# Side-chain swaps in an antibody Fv against a MoaD/ThiS family protein

The target was a MoaD/ThiS family protein from a Candidatus Bathyarchaeota archaeon.

Target sequence: MIMRVLFKFYGNLMNYFGEKASIEVEEGVTVQEALMKLKLVDGTPAYASIFVNTHLQMFIVFVSGKHADLNTRLKGENVEVTVLPPIMGG

Starting Fv, numbered sequentially along each chain: VH: EVQLVESGGGLVQPGRSLRLSCAASGFTFSDYFMHWVRQVPGKGLEWVSGISELGTIIGYVKSVKGRFTISRDNAKNSLYLQMNSLRAEDTALYYCVKTRIDFEDGDSDMSWGQGTLVTVSS VL: DIQMTQSPSTLSASVGDRVTITCRASQSIKDYLAWYQQKPGKAPKFLIYKASNLARGTPSRFSGSGDGTEFSLTISSLQPDDFATYYCLEVFNPLPTFGQGTKVEIK

Predicted starting complex, target first:
């Protein structure tokens, strides 16, 4: 089954992806696998450039408003994945 | 009552190793992103390293990458910092810090320990 | 990466004075700025988030302003409890950066 993932980005990730990005993935993929389908605004694959190669990217993930992690599996037809810096309000 | 208690600091020679520990209580440890933050006495603060709730996301400041290793043991409610190849510049008070963001409020749940002093000197 | 510069480094003031501390970021951090208070021998205490919002428990005499690269913390009428060192912290990046601090001393 194909599902739609709406990503919402905060902090410096907005410089790479804008505030939002939408992709289609198979149901049951992990957050990490969904992130691997993202591309930078210039069209290059984003995951290695930002998340793997830097090792300095830390972030918190919410799936449909609840705390999640890279290994959380995505279910349903539509899901919102929020990605933000680990310290946002303070 | 939330408590974060750091230990393992001390006086060591350059090039040696120390292992810092932080014992947590009074909250669900596995729900929190954990960090090490250091402060040179009389100077500013520096965020050293962070680790996500399940340990899948880890970050280091450039000056310690390759020398320091953050880890956590959620069964023991403990956070660790293995510090190898210590340098004089690593001399600081090291704080254990927990964070969790309540996304609905935009507010943060943050607490700091009292710190453990690491002195790297000949 | 990003540099956070506070001014002044030290400020002498009397109880009742209006005190303003500034913080400058080397790049835009939008409103992703926090302010902390630290007293000797204590861990930092959270004061302000998102440049201008008071954290719970922060007295109303504290206010923050700014966006982009220029920020300020103001204490409208300095109290004895306010003599401390104040830090700004950018939280735009995953590993945040502190300013070097501003010490507020009794005159």
């Amino acid at each position: 089954m194909i599902m739609r993932v709406l990503f919402k980005f905060y902090g410096n990730l907005m410089n790479y992806f804008g505030e939002k990005a939408s992709i289609e993935v198979e149901e049951g993929v992990t957050v990490q696998e969904a992130l691997m389908k993202l591309k930078l605004v210039d069209g290059t694959p984003a995951y290695a450039s930002i998340f793997v190669n830097t090792h300095l990217q830390m972030f918190i993930v919410f799936v449909s408003g609840k705390h999640a992690d890279l290994n959380t599996r995505l279910k349903g037809e539509n899901v919102e994945v929020t990605v933000l810096p680990p310290i946002m309000g303070g | 009552e939330v408590q974060l208690v750091e230990s393992g600091g001390g006086l060591v020679q350059p090039g040696r190793s120390l292992r810092l520990s932080c014992a947590a209580s009074g909250f669900t440890f596995s729900d929190y992103f954990m960090h090490w933050v250091r402060q040179v006495p009389g100077k500013g603060l520096e965020w050293v390293s962070g680790i996500s709730e399940l340990g899948t996301i880890i970050g280091y400041v450039k000056s310690v990458k390759g020398r320091f290793t953050i880890s956590r043991d959620n069964a023991k409610n403990s956070l660790y910092l293995q510090m190898n190849s210590l340098r004089a510049e690593d001399t600081a008070l090291y704080y254990c810090v927990k964070t969790r963001i309540d996304f609905e409020d935009g507010d943060s749940d943050m607490s700091w320990g009292q710190g453990t002093l690491v002195t790297v000197s000949s | 990466d990003i540099q956070m510069t506070q001014s002044p480094s030290t400020l002498s003031a009397s109880v009742g004075d209006r005190v303003t501390i500034t913080c400058r970021a080397s790049q835009s951090i939008k409103d992703y700025l926090a302010w902390y208070q630290q007293k000797p021998g204590k861990a930092p205490k959270f004061l302000i988030y998102k440049a201008s919002n008071l954290a719970r428990g922060t007295p109303s005499r504290f206010s923050g302003s700014g966006d982009g690269t220029e920020f300020s913390l103001t204490i409208s009428s300095l109290q004895p409890d306010d003599f401390a060192t104040y830090y700004c912290l950018e939280v735009f990046n995953p590993l945040p950066t502190f300013g070097q601090g501003t010490k507020v001393e009794i005159k």

All structures and outcomes here were computed, and none was confirmed by experiment.

## The CDR3 loops and their neighbours

The first design, bearing heavy Ile58Arg, light Asn93Tyr and light Leu95Ile, was predicted to underperform the starting Fv, which remained the reference (the best design so far). Light Asn93 had hydrogen-bonded to target Asn12, light Leu95 had rested on target Met58, and heavy Ile58 had only grazed the surface. No reliable structure emerged, so loss of the Asn93 bond was just one possible cause.

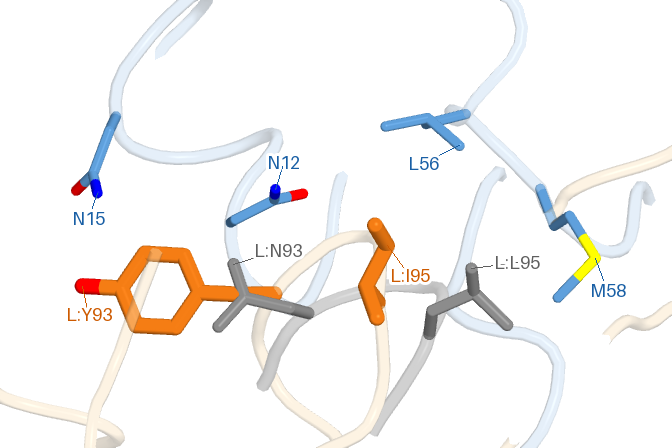
Light Leu95Ile and Asn93Tyr overlaid on the reference pose near target Asn12 and Met58, with old side chains gray, new ones orange and target residues blue. Each close-up shows one of several predicted models, with close polar atoms joined by dashes; the text follows the consensus of the predictions, so the two can differ.

Heavy Phe103Leu with light Val91Thr was evaluated next, and the prediction was favorable. In CDR-L3, threonine kept valine's branched shape and its contact with target Ile87, gave up target Met88, and added a hydrogen bond to the Ile87 backbone. In CDR-H3, leucine still met target Phe62 but no longer Thr82. The new bond may have outweighed the lost packing, though neither swap was tested alone. Both entered the reference.

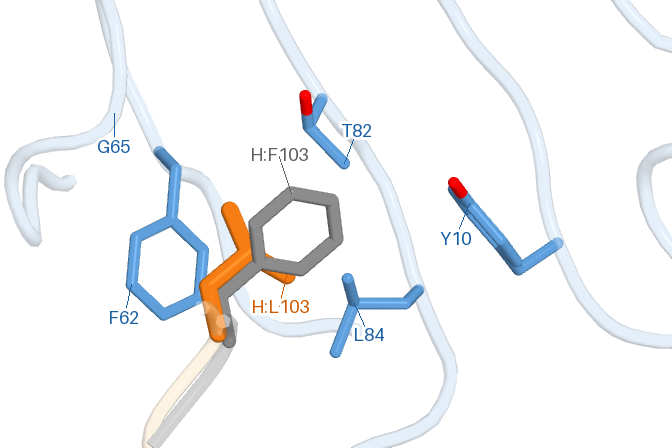
Heavy Phe103Leu beside target Phe62, Thr82 and Leu84.

Swapping in heavy Leu103Phe, light Tyr32Phe and light Thr91Val left a weaker predicted binder. This undid both previous swaps, with heavy Phe103 now lying against target Tyr10. Light Phe32 still covered target Gly11 and Met14, but the two light swaps removed the hydroxyls that had bonded to the backbone of target Gly11 and Ile87, a plausible source of the decline.

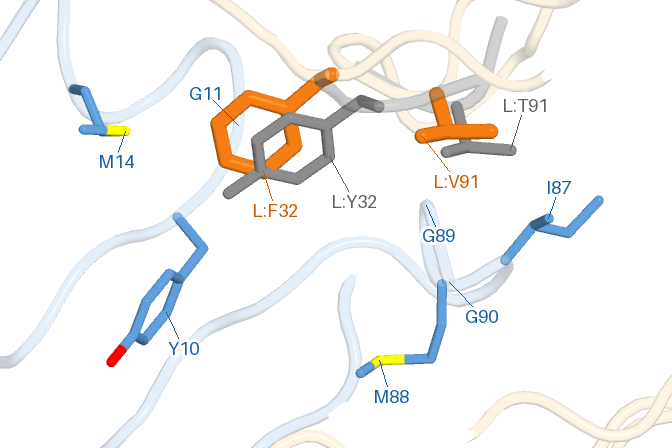
Light Tyr32Phe and Thr91Val with target Gly11, Met14, Ile87 and Met88.

When heavy Leu54Asp and Leu103His were introduced, the modelled complex was far weaker and had no dependable pose. Heavy Leu54 had touched target Asp69, where a second carboxylate could be repelled. Heavy Leu103 had lain against target Phe62, which might suit a polar histidine less well.

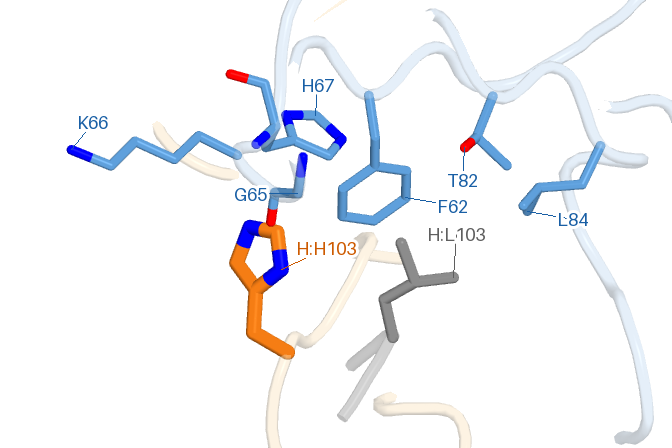
Heavy Leu103His overlaid on the reference pose near target Phe62 and Thr82.

The design carrying heavy Ile101Ala, light Thr91Leu and light Phe92Leu fell far below the reference in the prediction and could not be placed with confidence. Heavy Ile101 had covered target Ile60, Leu84 and Met88, a hydrophobic patch that alanine was probably too short to span. The light swaps also removed the hydroxyl bonded to target Ile87 and the ring lying over target Gly11 and Asn12.

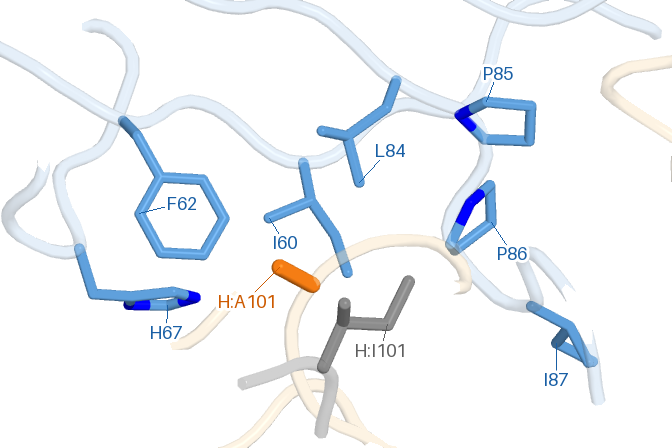
Heavy Ile101Ala overlaid on the reference pose near target Ile60, Leu84 and Pro86.

For heavy Ile57Val, light Phe92Gly and light Pro96Lys, the computed verdict was strongly unfavorable. Heavy Ile57 had contacted target Met58, Phe59 and Leu70, while light Phe92 had shared a backbone-to-backbone hydrogen bond with target Asn12. Light Pro96 had only brushed target Ile87, but removing a proline and adding a glycine could have loosened CDR-L3. There was no trustworthy structure to confirm this.

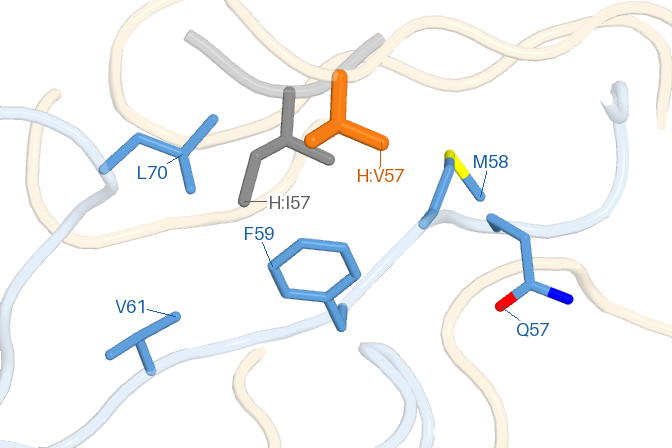
Heavy Ile57Val overlaid on the reference pose near target Met58, Phe59 and Leu70.

## CDR-H2 and the surrounding loops

Swapping in heavy Thr56Val, heavy Ile58Val and light Leu89Pro gave a much weaker predicted binder with no settled pose. Heavy Thr56 had leaned on target Leu70, and the other two residues had scarcely reached the target. Since proline lacks a backbone NH and often disrupts strands, the damage may have come through the base of CDR-L3.

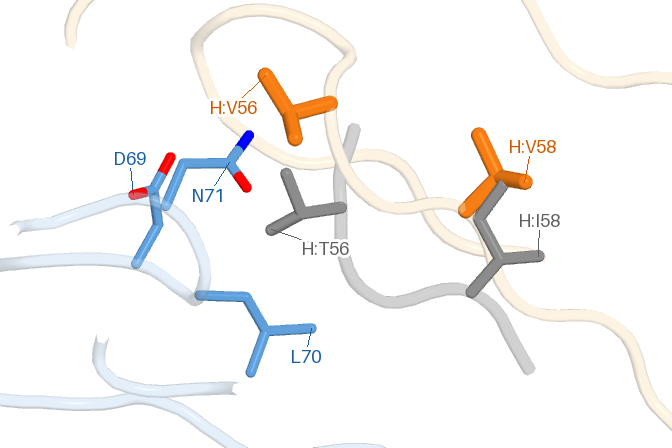
Heavy Thr56Val and Ile58Val overlaid on the reference pose near target Asp69, Leu70 and Asn71.

With heavy Leu103Asp, heavy Ser108Ile and light Phe92Ile, the complex was predicted to be far weaker, and its geometry was uncertain. The swaps put a charge where leucine had met target Phe62, added bulk beside target Gly90, and took the aromatic ring away from target Gly11 and Asn12. Any of these could have been costly.

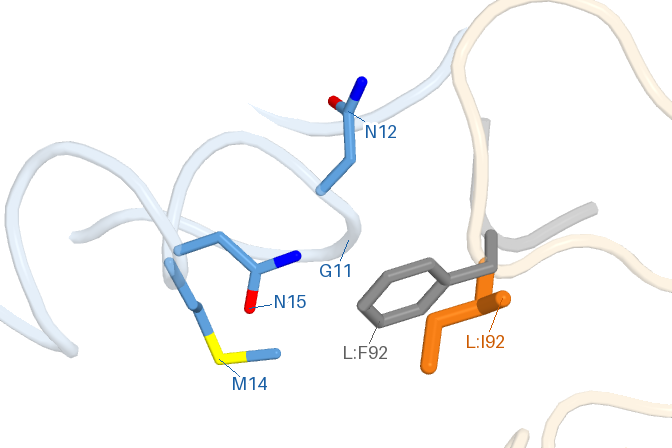
Light Phe92Ile overlaid on the reference pose near target Gly11 and Asn12.

The design bearing heavy Thr56Asn and Ile58Ser was predicted to outperform the reference, and replaced it. Heavy Asn56 gave up the contact with target Leu70, while heavy Ser58 only skimmed target Met58, as isoleucine had. Contacts shifted elsewhere: heavy Ile57 traded target Phe59 for Gln57, light Pro94 picked up target Phe59, and light Tyr32 gained target Tyr10. Polar side chains may have suited this edge of the interface, but their own contacts did not explain the gain.

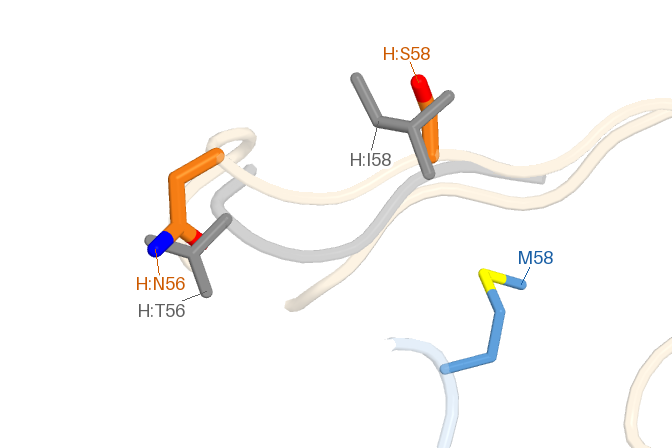
Heavy Thr56Asn and Ile58Ser near target Met58, with the earlier binder overlaid on the new pose.

Heavy Ile57Thr, heavy Ser108Gly and light Pro94Lys were assessed together, and the predicted effect was very unfavorable, with no credible pose. Light Pro94 had nestled among target His55, Met58, Phe59 and Pro86, a largely nonpolar site likely to accommodate a charged lysine poorly. Heavy Ile57 had touched target Gln57 and Met58, so its replacement could also have mattered, whereas heavy Ser108 had held no lasting contact.

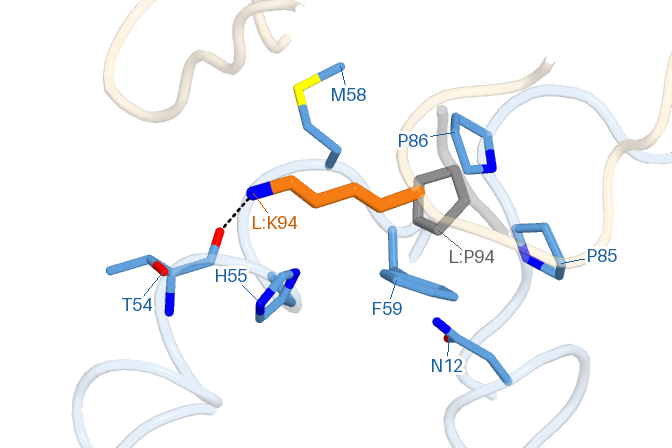
Light Pro94Lys among target His55, Met58, Phe59 and Pro86.

Swapping in heavy Phe33Leu and Ser58Ala left the expected binding far weaker. The CDR-H1 phenylalanine had bridged target Met58, Ile60 and Pro86, but neither new residue made a steady contact. Heavy Ile57 also lost its packing, and heavy Thr99 lost a hydrogen bond to the backbone of target Pro86. The missing ring seemed the likelier cause, since heavy Ser58 had hardly touched the target.

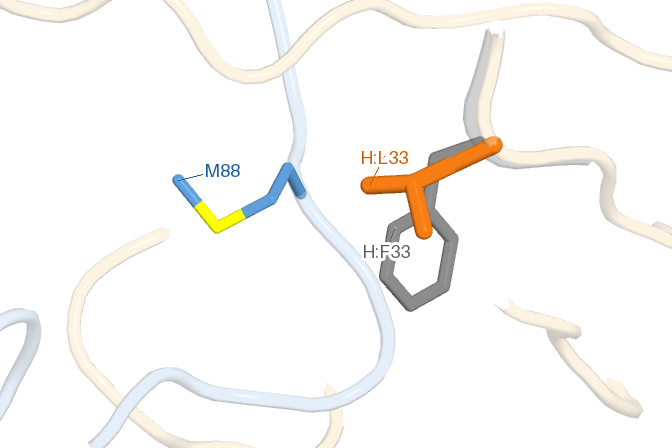
Heavy Phe33Leu with target Met88, the earlier binder overlaid on the new pose.

When heavy Leu54Gly, heavy Met110Arg and light Pro94Ala were introduced, the computed complex was weaker. Heavy position 54 had no stable contact before or after, and heavy Arg110 gained a hydrogen bond to the backbone of target Met88. However, light Ala94 no longer reached target Pro86, and the bond from heavy Thr99 to that residue vanished. A looser hold on target Pro86 may have outweighed the new bond.

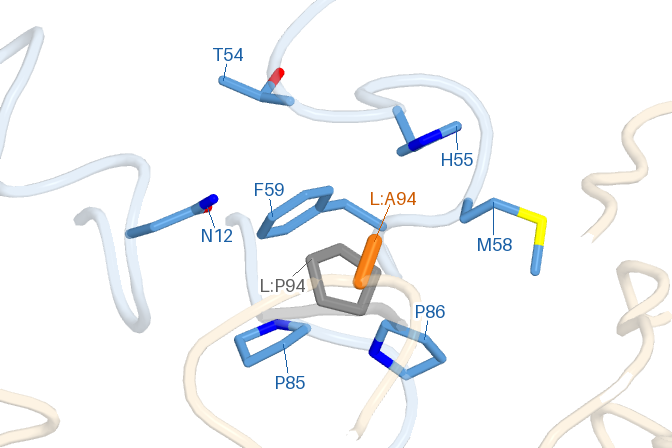
Light Pro94Ala with target His55, Met58, Phe59 and Pro86.

The design with heavy Ile57Ser, Ser58Lys and Asp105Asn surpassed the reference in the prediction, and all three swaps were carried forward. Heavy Ser57 gave up packing against target Met58 but hydrogen-bonded to the backbone of target Gln57. Heavy Lys58 bonded to the same glutamine through its own backbone, so its charge had no evident role, and heavy position 105 remained without a steady contact. The paired bonds offered a reasonable explanation, although no single swap could be credited.

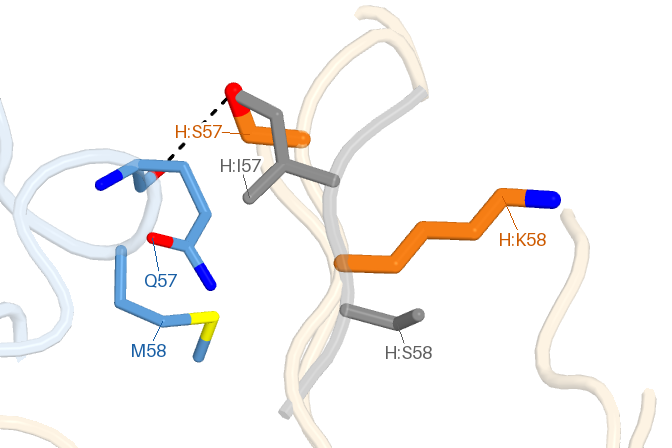
Heavy Ile57Ser and Ser58Lys beside target Gln57 and Met58.

## CDR-H3 and the target's C-terminal stretch

Heavy Glu53Val, heavy Ile101Val and light Leu95Thr drew an unfavorable prediction. Heavy Val53 nearly lost the contact that glutamate had made with target His67. Heavy Val101, one carbon smaller than isoleucine, kept target Ile60 but exchanged Pro86 and Met88 for Leu84. Light Thr95 went from leucine's faint contact with target Met58 to resting on target His55, apparently without making up the difference.

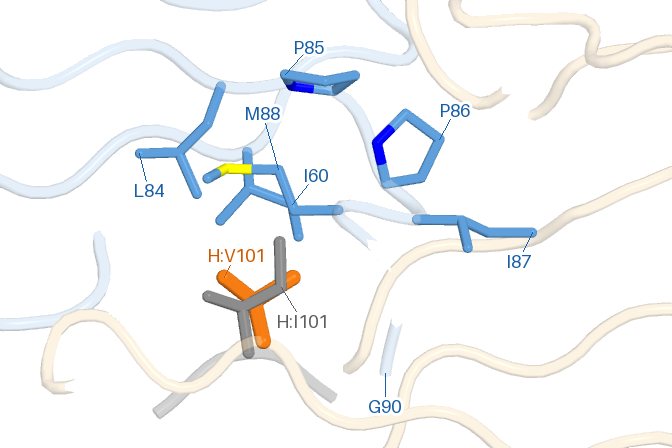
Heavy Ile101Val with target Ile60, Leu84, Pro86 and Met88.

Swapping in heavy Glu53Val, Ile101Val and Met110Arg left predicted binding about the same, so the reference stood. Heavy Val53 lost target His67, and heavy Val101 covered target Ile60, Leu84 and Pro86. Heavy Arg110 replaced methionine's contact at target Gly90 with a hydrogen bond to the backbone of target Met88. Arginine is a good donor to backbone carbonyls, and that bond may have offset losses elsewhere.

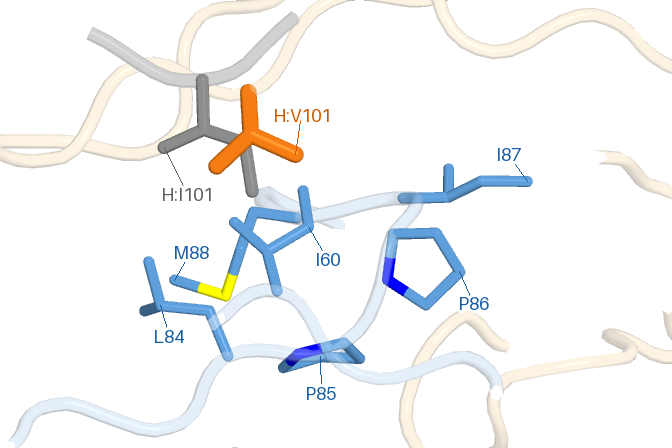
Heavy Ile101Val beside target Ile60 and the stretch from Leu84 to Met88.

When only heavy Ile101Val and light Leu95Thr were introduced, the modelled complex was weaker. The valine held target Ile60 and Met88 but lost Pro86, and the threonine again met target His55. This pair was therefore unfavorable even with heavy Glu53 intact. Because heavy Val101 had also appeared in a neutral design, suspicion leaned toward light Thr95, though its contacts showed no clear fault.

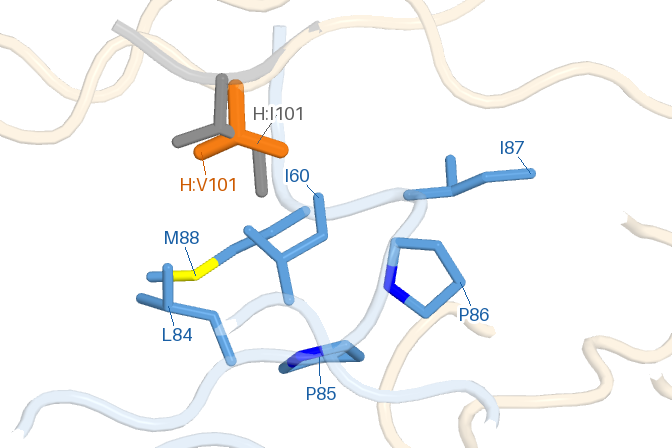
Heavy Ile101Val near target Ile60, Pro86 and Met88.

The design bearing heavy Ile101Val, Asp102Thr and Met110Arg was predicted to outperform the reference and took its place. Heavy Val101 now reached target Ile60, Leu84, Pro86 and Met88 together. Heavy Thr102 lightly touched target Phe62 and Leu84, where aspartate had made no steady contact, and heavy Leu103 gained target Gly65. Heavy Arg110 only grazed target Ile87 to Gly89, without its earlier hydrogen bond. Removing a negative charge beside a hydrophobic patch may have helped the loop settle, but that swap was not isolated.

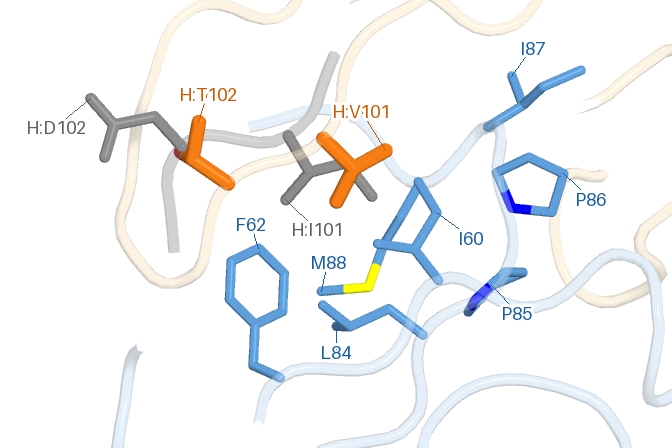
Heavy Ile101Val and Asp102Thr with target Ile60, Phe62, Leu84 and Pro86.

## The interface as a whole

This last design was the best overall, and its predicted binding was far better than that of the start. It carried heavy Thr56Asn, Ile57Ser, Ile58Lys, Ile101Val, Asp102Thr, Phe103Leu, Asp105Asn and Met110Arg, together with light Val91Thr.

Final Fv: VH: EVQLVESGGGLVQPGRSLRLSCAASGFTFSDYFMHWVRQVPGKGLEWVSGISELGNSKGYVKSVKGRFTISRDNAKNSLYLQMNSLRAEDTALYYCVKTRVTLENGDSDRSWGQGTLVTVSS VL: DIQMTQSPSTLSASVGDRVTITCRASQSIKDYLAWYQQKPGKAPKFLIYKASNLARGTPSRFSGSGDGTEFSLTISSLQPDDFATYYCLETFNPLPTFGQGTKVEIK

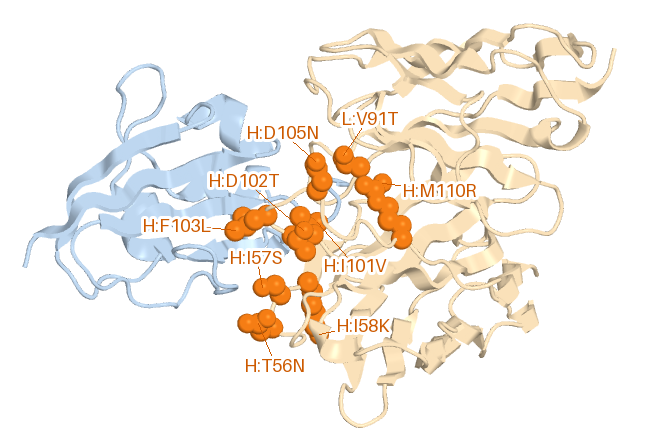
The final complex, with the target pale blue, the binder pale orange and the side chains that differ from the start as orange spheres.

The predictions favored nonpolar cover for the target surface formed by Met58, Ile60, Phe62, Leu84 and Pro86. That meant an aromatic ring at heavy 33, valine or isoleucine at heavy 101, leucine at heavy 103 and proline at light 94. At the target loop around Gly11 and Asn12, they favored keeping light Tyr32, Phe92 and Asn93, which combined packing with hydrogen bonds.

Around this core, the preferred designs used small hydroxyl side chains near target backbone: serine at heavy 57 and threonine at light 91, although the latter showed only packing in the final model. They also had polar residues at heavy 56 and 58, an uncharged one at heavy 102, and heavy Glu53 facing target His67. Arginine at heavy 110 appeared in weaker, neutral and stronger predicted binders, so its own value remained unclear.

The predictions argued against designs that removed the rings at heavy 33 or light 92, cut heavy 101 to alanine, made heavy 103 polar or charged, placed threonine at light 95, or added or removed prolines in CDR-L3. Every swap was tested alongside others, so these preferences were firmest for the combinations in which they appeared.